User: My minibinder covers a surface of an Actinomadura STAS domain-containing protein where helices and loops present hydrophobic side chains alongside several arginines.

Target: MQQVHLRVSRQPTGRLVSVAGVLDLATAPALERCLQALLDGPGGQITVDLSAVRFIDGRGLTVLLFAQRQARAQKRLLLLATPAPRVRRLLQITRTEARFAVYPPVLTTDS

Starting binder: MRLTVVSVKADEDNVAVYLRADDGRRFFLLISEPPGEDYPPSSHLFSIDDDDEIEELDVSDEELEAIAADISEEVYPFRRGGKVVLGIRR

The predicted pose of the binder on its target:
Amino acid sequence: MQQVHLRVSRQPTGRLVSVAGVLDLATAPALERCLQALLDGPGGQITVDLSAVRFIDGRGLTVLLFAQRQARAQKRLLLLATPAPRVRRLLQITRTEARFAVYPPVLTTDS
Amino acid sequence: MRLTVVSVKADEDNVAVYLRADDGRRFFLLISEPPGEDYPPSSHLFSIDDDDEIEELDVSDEELEAIAADISEEVYPFRRGGKVVLGIRR
Repeated sequence: MQQVHLRVSRQPTGRLVSVAGVLDLATAPALERCLQALLDGPGGQITVDLSAVRFIDGRGLTVLLFAQRQARAQKRLLLLATPAPRVRRLLQITRTEARFAVYPPVLTTDS
Repeated sequence: MRLTVVSVKADEDNVAVYLRADDGRRFFLLISEPPGEDYPPSSHLFSIDDDDEIEELDVSDEELEAIAADISEEVYPFRRGGKVVLGIRR
């Protein structure tokens, strides 16, 4: 059974959500609920640490895109921290990387 | 509605098949076929609107089979857990 582990903690800039494991149809709803709760709460930056994500599919991508759209509407920063290589590659092939603020920053030549 | 392949972007786990309908609408099909048996294969359809906003569409098995027929040089349908999934032709 694939699992996801979520941990929410405070940072000076806002909240951090640490994600470990798999983001797919079965597990992405947990992240969606967590991010929605933070978006419904006090303002501030929302950081999603994706360094321990082992796999992500289209459902996981949908959750991240929806959360980013909501944060943008609220004029809040949603930051993807240290996306694991599989997450980074997914963002690249779906051409969604530029829709997110990513740390460390993605090096681009001008696009 | 008829779909044609515009381009394909892939890595070792995922393939994004970019599509255009005959009425000009744009989509991409995201197919995930990770190695090993721990991560089930999946397929997801996304629309790309005139403002380049991306949204996942809820598609039926019949719709996935129709997509596969339109772009059969690139994908094939198969069943997993009673649902249709698309795979990439090699």

Reply: The binder's strands lie against target Leu61, Leu65, Leu90, Ile93 and Thr94, while its acidic residues pair with the arginines. All structures and binding effects here are computed, not measured. Each candidate is compared with the baseline, the best design so far.

User: What does L30F do?

Reply: Computed binding goes down sharply. Binder Leu30 sits on a strand against target Leu90 and Thr94, and with phenylalanine no reliable pose emerges. The ring is probably too bulky there.

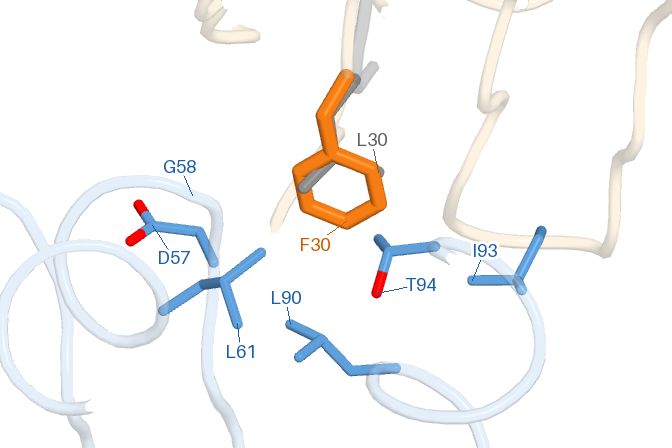
L30F near target Leu90 and Thr94, with the old side chain gray, the new one orange and target residues blue. The close-ups each come from a single predicted structure, whose polar contacts are dashed; the text counts only contacts that most of the models share.

User: And D13Q/F28W/Y39F/E56K?

Reply: The modelled interface deteriorates greatly. Binder Glu56 forms a salt bridge with target Arg59, so lysine puts like charges together. That is a plausible cause, but binder Gln13 also trades a salt bridge to target Arg86 for a hydrogen bond. Both aromatic replacements keep their partners.

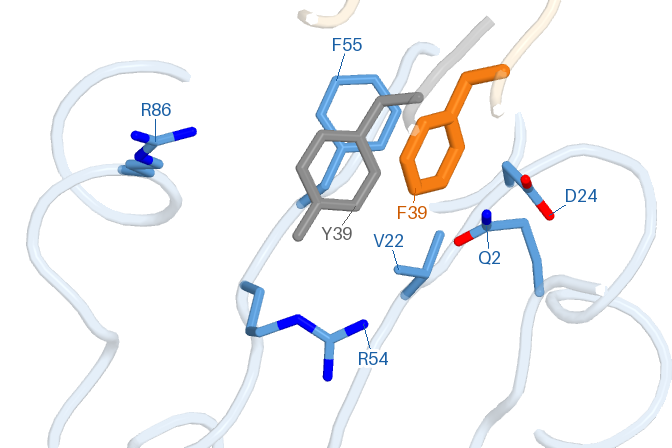
Y39F beside target Gln2, Val22 and Phe55.

User: What about F46S?

Reply: It is predicted to destabilize the complex severely. Binder Phe46 reaches from a strand to target Gly58 and Leu61, whereas serine makes no lasting contact. This helical patch seems to need hydrophobic cover.

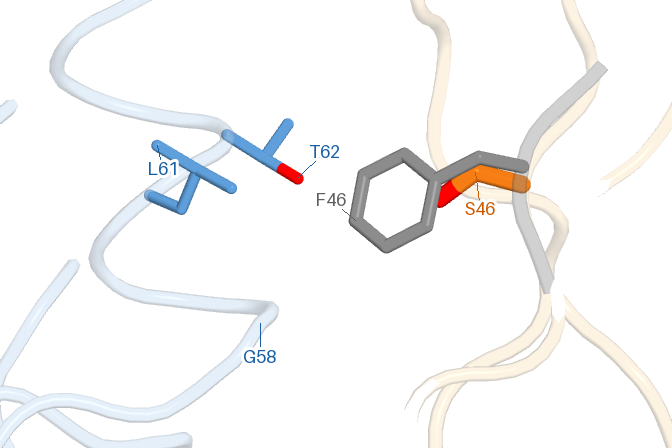
F46S facing target Gly58, Leu61 and Thr62.

User: How does D13A fare?

Reply: Computed binding is essentially unchanged, so the baseline stays. This binder loop residue gives up its salt bridge with target Arg86 and touches target Phe55 instead, suggesting that the bridge is replaceable.

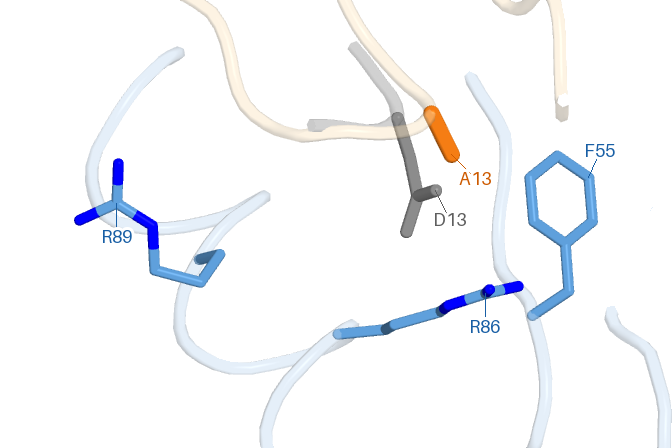
D13A near target Phe55, Arg86 and Arg89.

User: What happens with D13Q/Y18I/H44D/I54D?

Reply: Computed binding falls steeply, and the binder cannot be placed with confidence. Binder Ile54 normally lies against target Leu65, where a charge may be costly. The substitutions also remove binder Tyr18, which hydrogen-bonds to the target backbone, and His44, which covers target Gly58 and Arg59, so blame cannot be assigned.

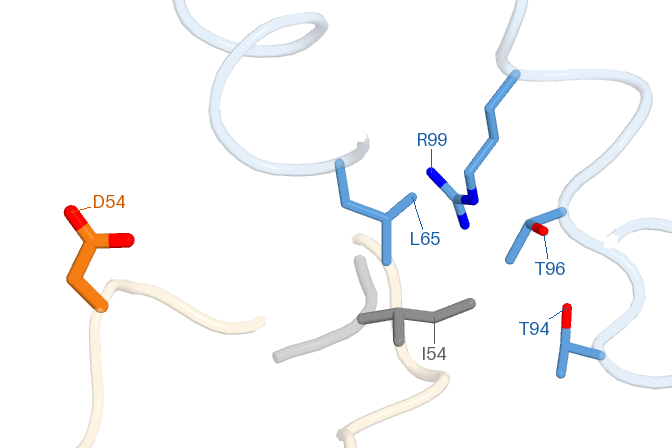
I54D laid onto the earlier design's pose, near target Leu65 and Arg99.

User: And F28T?

Reply: It is predicted to stabilize the complex, and this candidate becomes the baseline. Binder Phe28 rests on target Thr94 from a strand, while threonine has no persistent partner. Other contacts disappear too, so the contacts do not explain the gain.

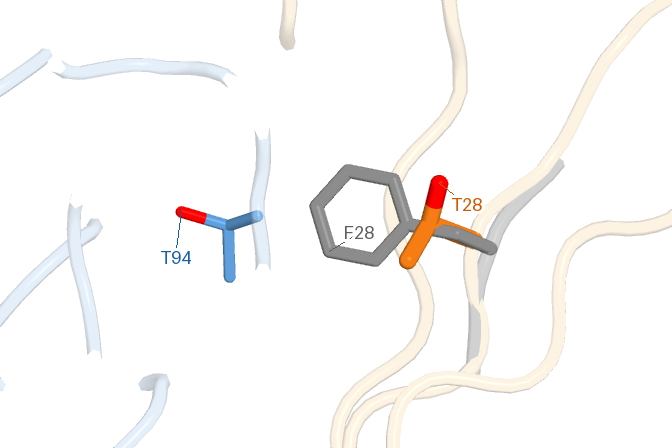
F28T beside target Thr94.

User: What does K9L/L30M/E37K/I54Y do?

Reply: The modelled interface deteriorates badly. Binder Tyr54 keeps target Leu65 but exchanges Arg99 for Thr96 and the Thr94 backbone. Binder Met30 adds target Gly58, binder Leu9 stays on target Ile93, and binder position 37 remains out of contact. Crowding is possible, but no single cause is evident.

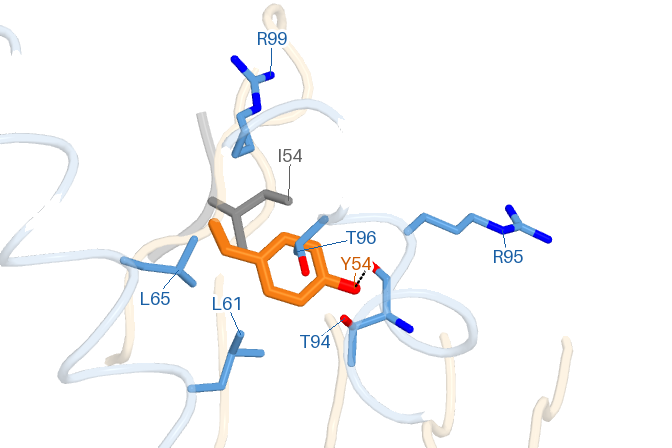
I54Y among target Leu65, Thr94, Thr96 and Arg99.

User: How about A16F?

Reply: A large destabilization of the complex is predicted, with no dependable pose. Binder Ala16 sits on a strand directly against target Ile93, probably leaving too little room for a ring.

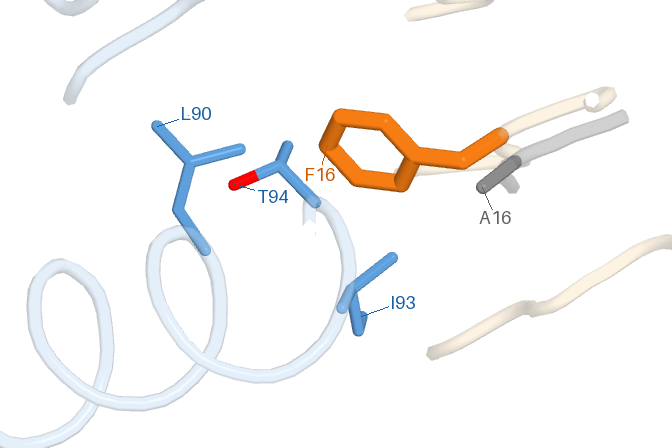
A16F facing target Leu90, Ile93 and Thr94.

User: And D11Q/N14V/S32K/D52W?

Reply: Computed binding holds about level, and none is kept. Binder Trp52 spreads over target Leu65, Gln68 and nearby arginines, binder Lys32 adds target Phe55 and Leu90, and the other two keep their partners. Broader contact need not mean stronger predicted binding.

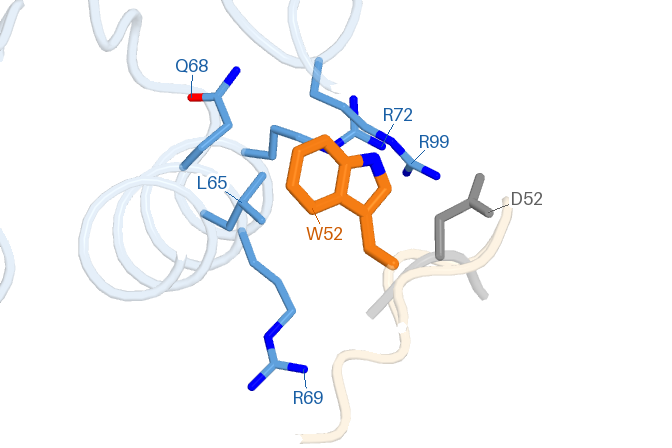
D52W near target Leu65, Arg69 and Arg72, with the old binder laid onto the new pose.

User: What comes of D13Q/D51N?

Reply: Computed binding goes down. In this baseline, binder Asp13 forms salt bridges with target Arg86 and Arg89, and glutamine loses both. Binder position 51 only grazes target Arg99 either way. Removing two acids near arginines may be the cost, although D13A is tolerated in the starting design.

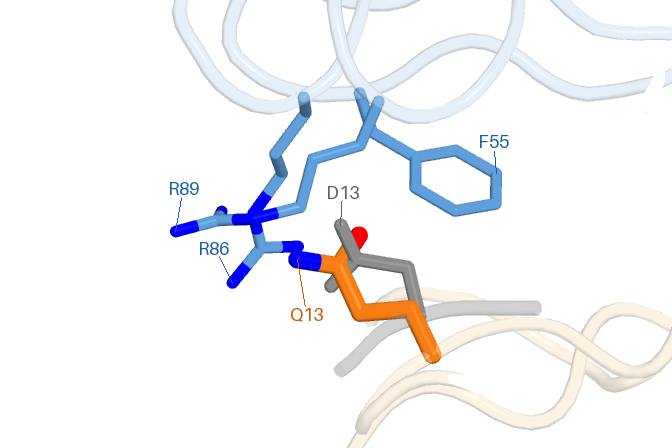
D13Q near target Arg86 and Arg89.

User: What about Y18H/T28F/I54V/V85I?

Reply: The modelled interface improves, and all four enter the baseline. Binder His18 keeps the hydrogen bond to target Ile93's backbone and adds contact with Thr94. The restored binder Phe28 meets target Leu61, Thr94 and Thr96. Binder Val54 also gains target Thr96, while binder Ile85 has no steady partner. Since F28T helps on its own earlier, the preference there may depend on neighbors, or the other substitutions may outweigh a cost.

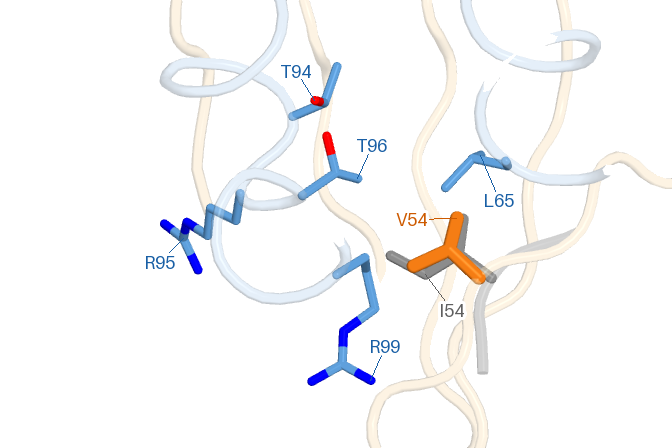
I54V among target Leu65, Thr96 and Arg99.

User: And K9T?

Reply: Predicted stability hardly moves, so binder Lys9 stays. Threonine preserves this strand's contact with target Ile93 and adds a hydrogen bond to its backbone, without evident benefit.

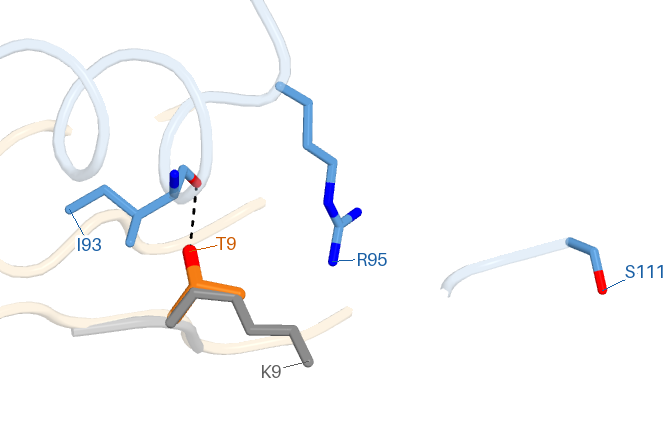
K9T near target Ile93 and Arg95.

User: How does Y39I/H44F fare?

Reply: Computed binding goes up, and both are carried forward. In a binder loop, Ile39 retains target Val22 and Phe55 and adds Gln2. On a binder strand, Phe44 retains target Gly58 and Arg59 and adds Asp57. Less polar side chains may pack better here, though neither substitution is isolated.

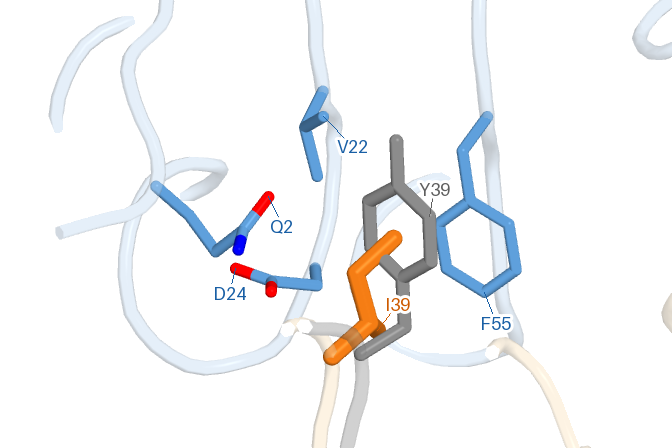
Y39I beside target Gln2, Val22 and Phe55.

User: What does S7G/D11N/H18N/S32D do?

Reply: It is predicted to destabilize the complex greatly, leaving no trustworthy pose. Glycine cannot make binder Ser7's hydrogen bond to target Arg95 and may loosen the strand, while binder Asp32 could repel target Asp57. Altering binder Asp11 and His18 may also disturb their contacts with target Arg89 and Ile93.

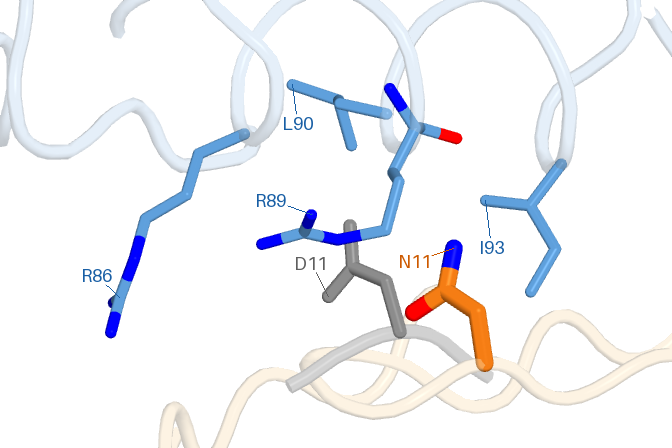
D11N near target Arg86, Arg89 and Ile93.

User: And K9E/A10V/P35E/E53D?

Reply: The modelled interface is about as good as before, and the baseline stands. Binder Glu9 turns a like-charge encounter with target Arg95 into a salt bridge, and binder Asp53 keeps the bridges to target Arg72 and Arg99. The other two make little or no contact. Why the new pairing brings no net gain is unclear.

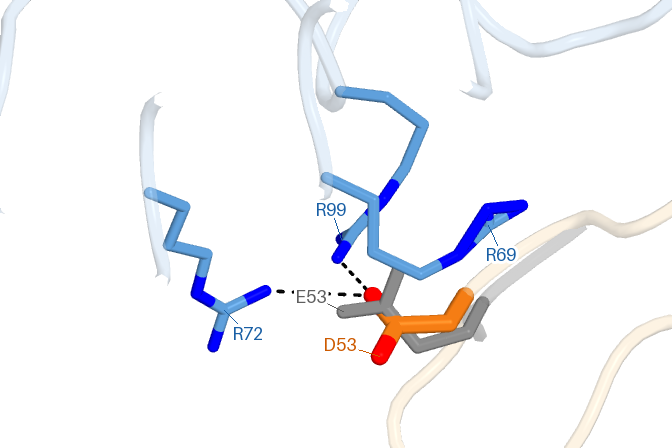
E53D near target Arg69, Arg72 and Arg99.

User: What about H18F?

Reply: Computed binding stays much the same, so histidine remains. Phenylalanine loses the hydrogen bond to the target backbone but lies against target Ile93, Thr94 and Arg95, suggesting that ring packing can compensate.

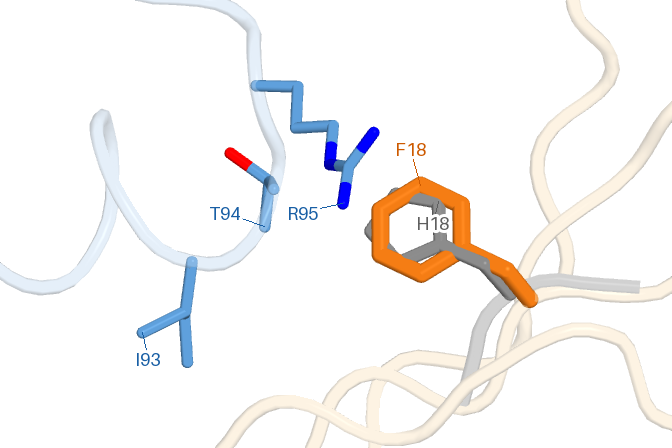
H18F against target Ile93, Thr94 and Arg95.

User: Which design is best overall, and what does this target want?

Reply: The best carries Y18H/Y39I/H44F/I54V/V85I, with a confidently modelled interface and far better computed binding than the start.

Its sequence: MRLTVVSVKADEDNVAVHLRADDGRRFFLLISEPPGEDIPPSSFLFSIDDDDEVEELDVSDEELEAIAADISEEVYPFRRGGKVILGIRR

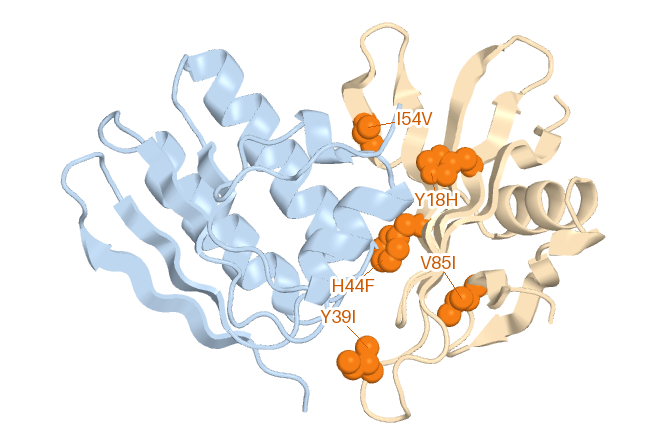
The final complex, with the target pale blue, the binder pale orange and side chains that differ from the start as orange spheres.

The predictions favor a closely fitted hydrophobic center. Single substitutions give the clearest evidence: binder Ala16 and Leu30 suit the target surface around Leu90, Ile93 and Thr94, and binder Phe46 supplies cover over target Gly58 and Leu61. Combined substitutions support binder Ile39, Phe44 and Val54. Binder position 18 accepts histidine or phenylalanine, while the best choice at 28 is unsettled.

Around that center, the predictions favor keeping binder acids near target arginines: position 13 by Arg86, 53 by Arg72 and Arg99, and 56 by Arg59, though none is shown to be individually essential. They argue against phenylalanine at binder positions 16 and 30, serine at 46 and, less certainly, an acid at 54 or a positive charge at 56.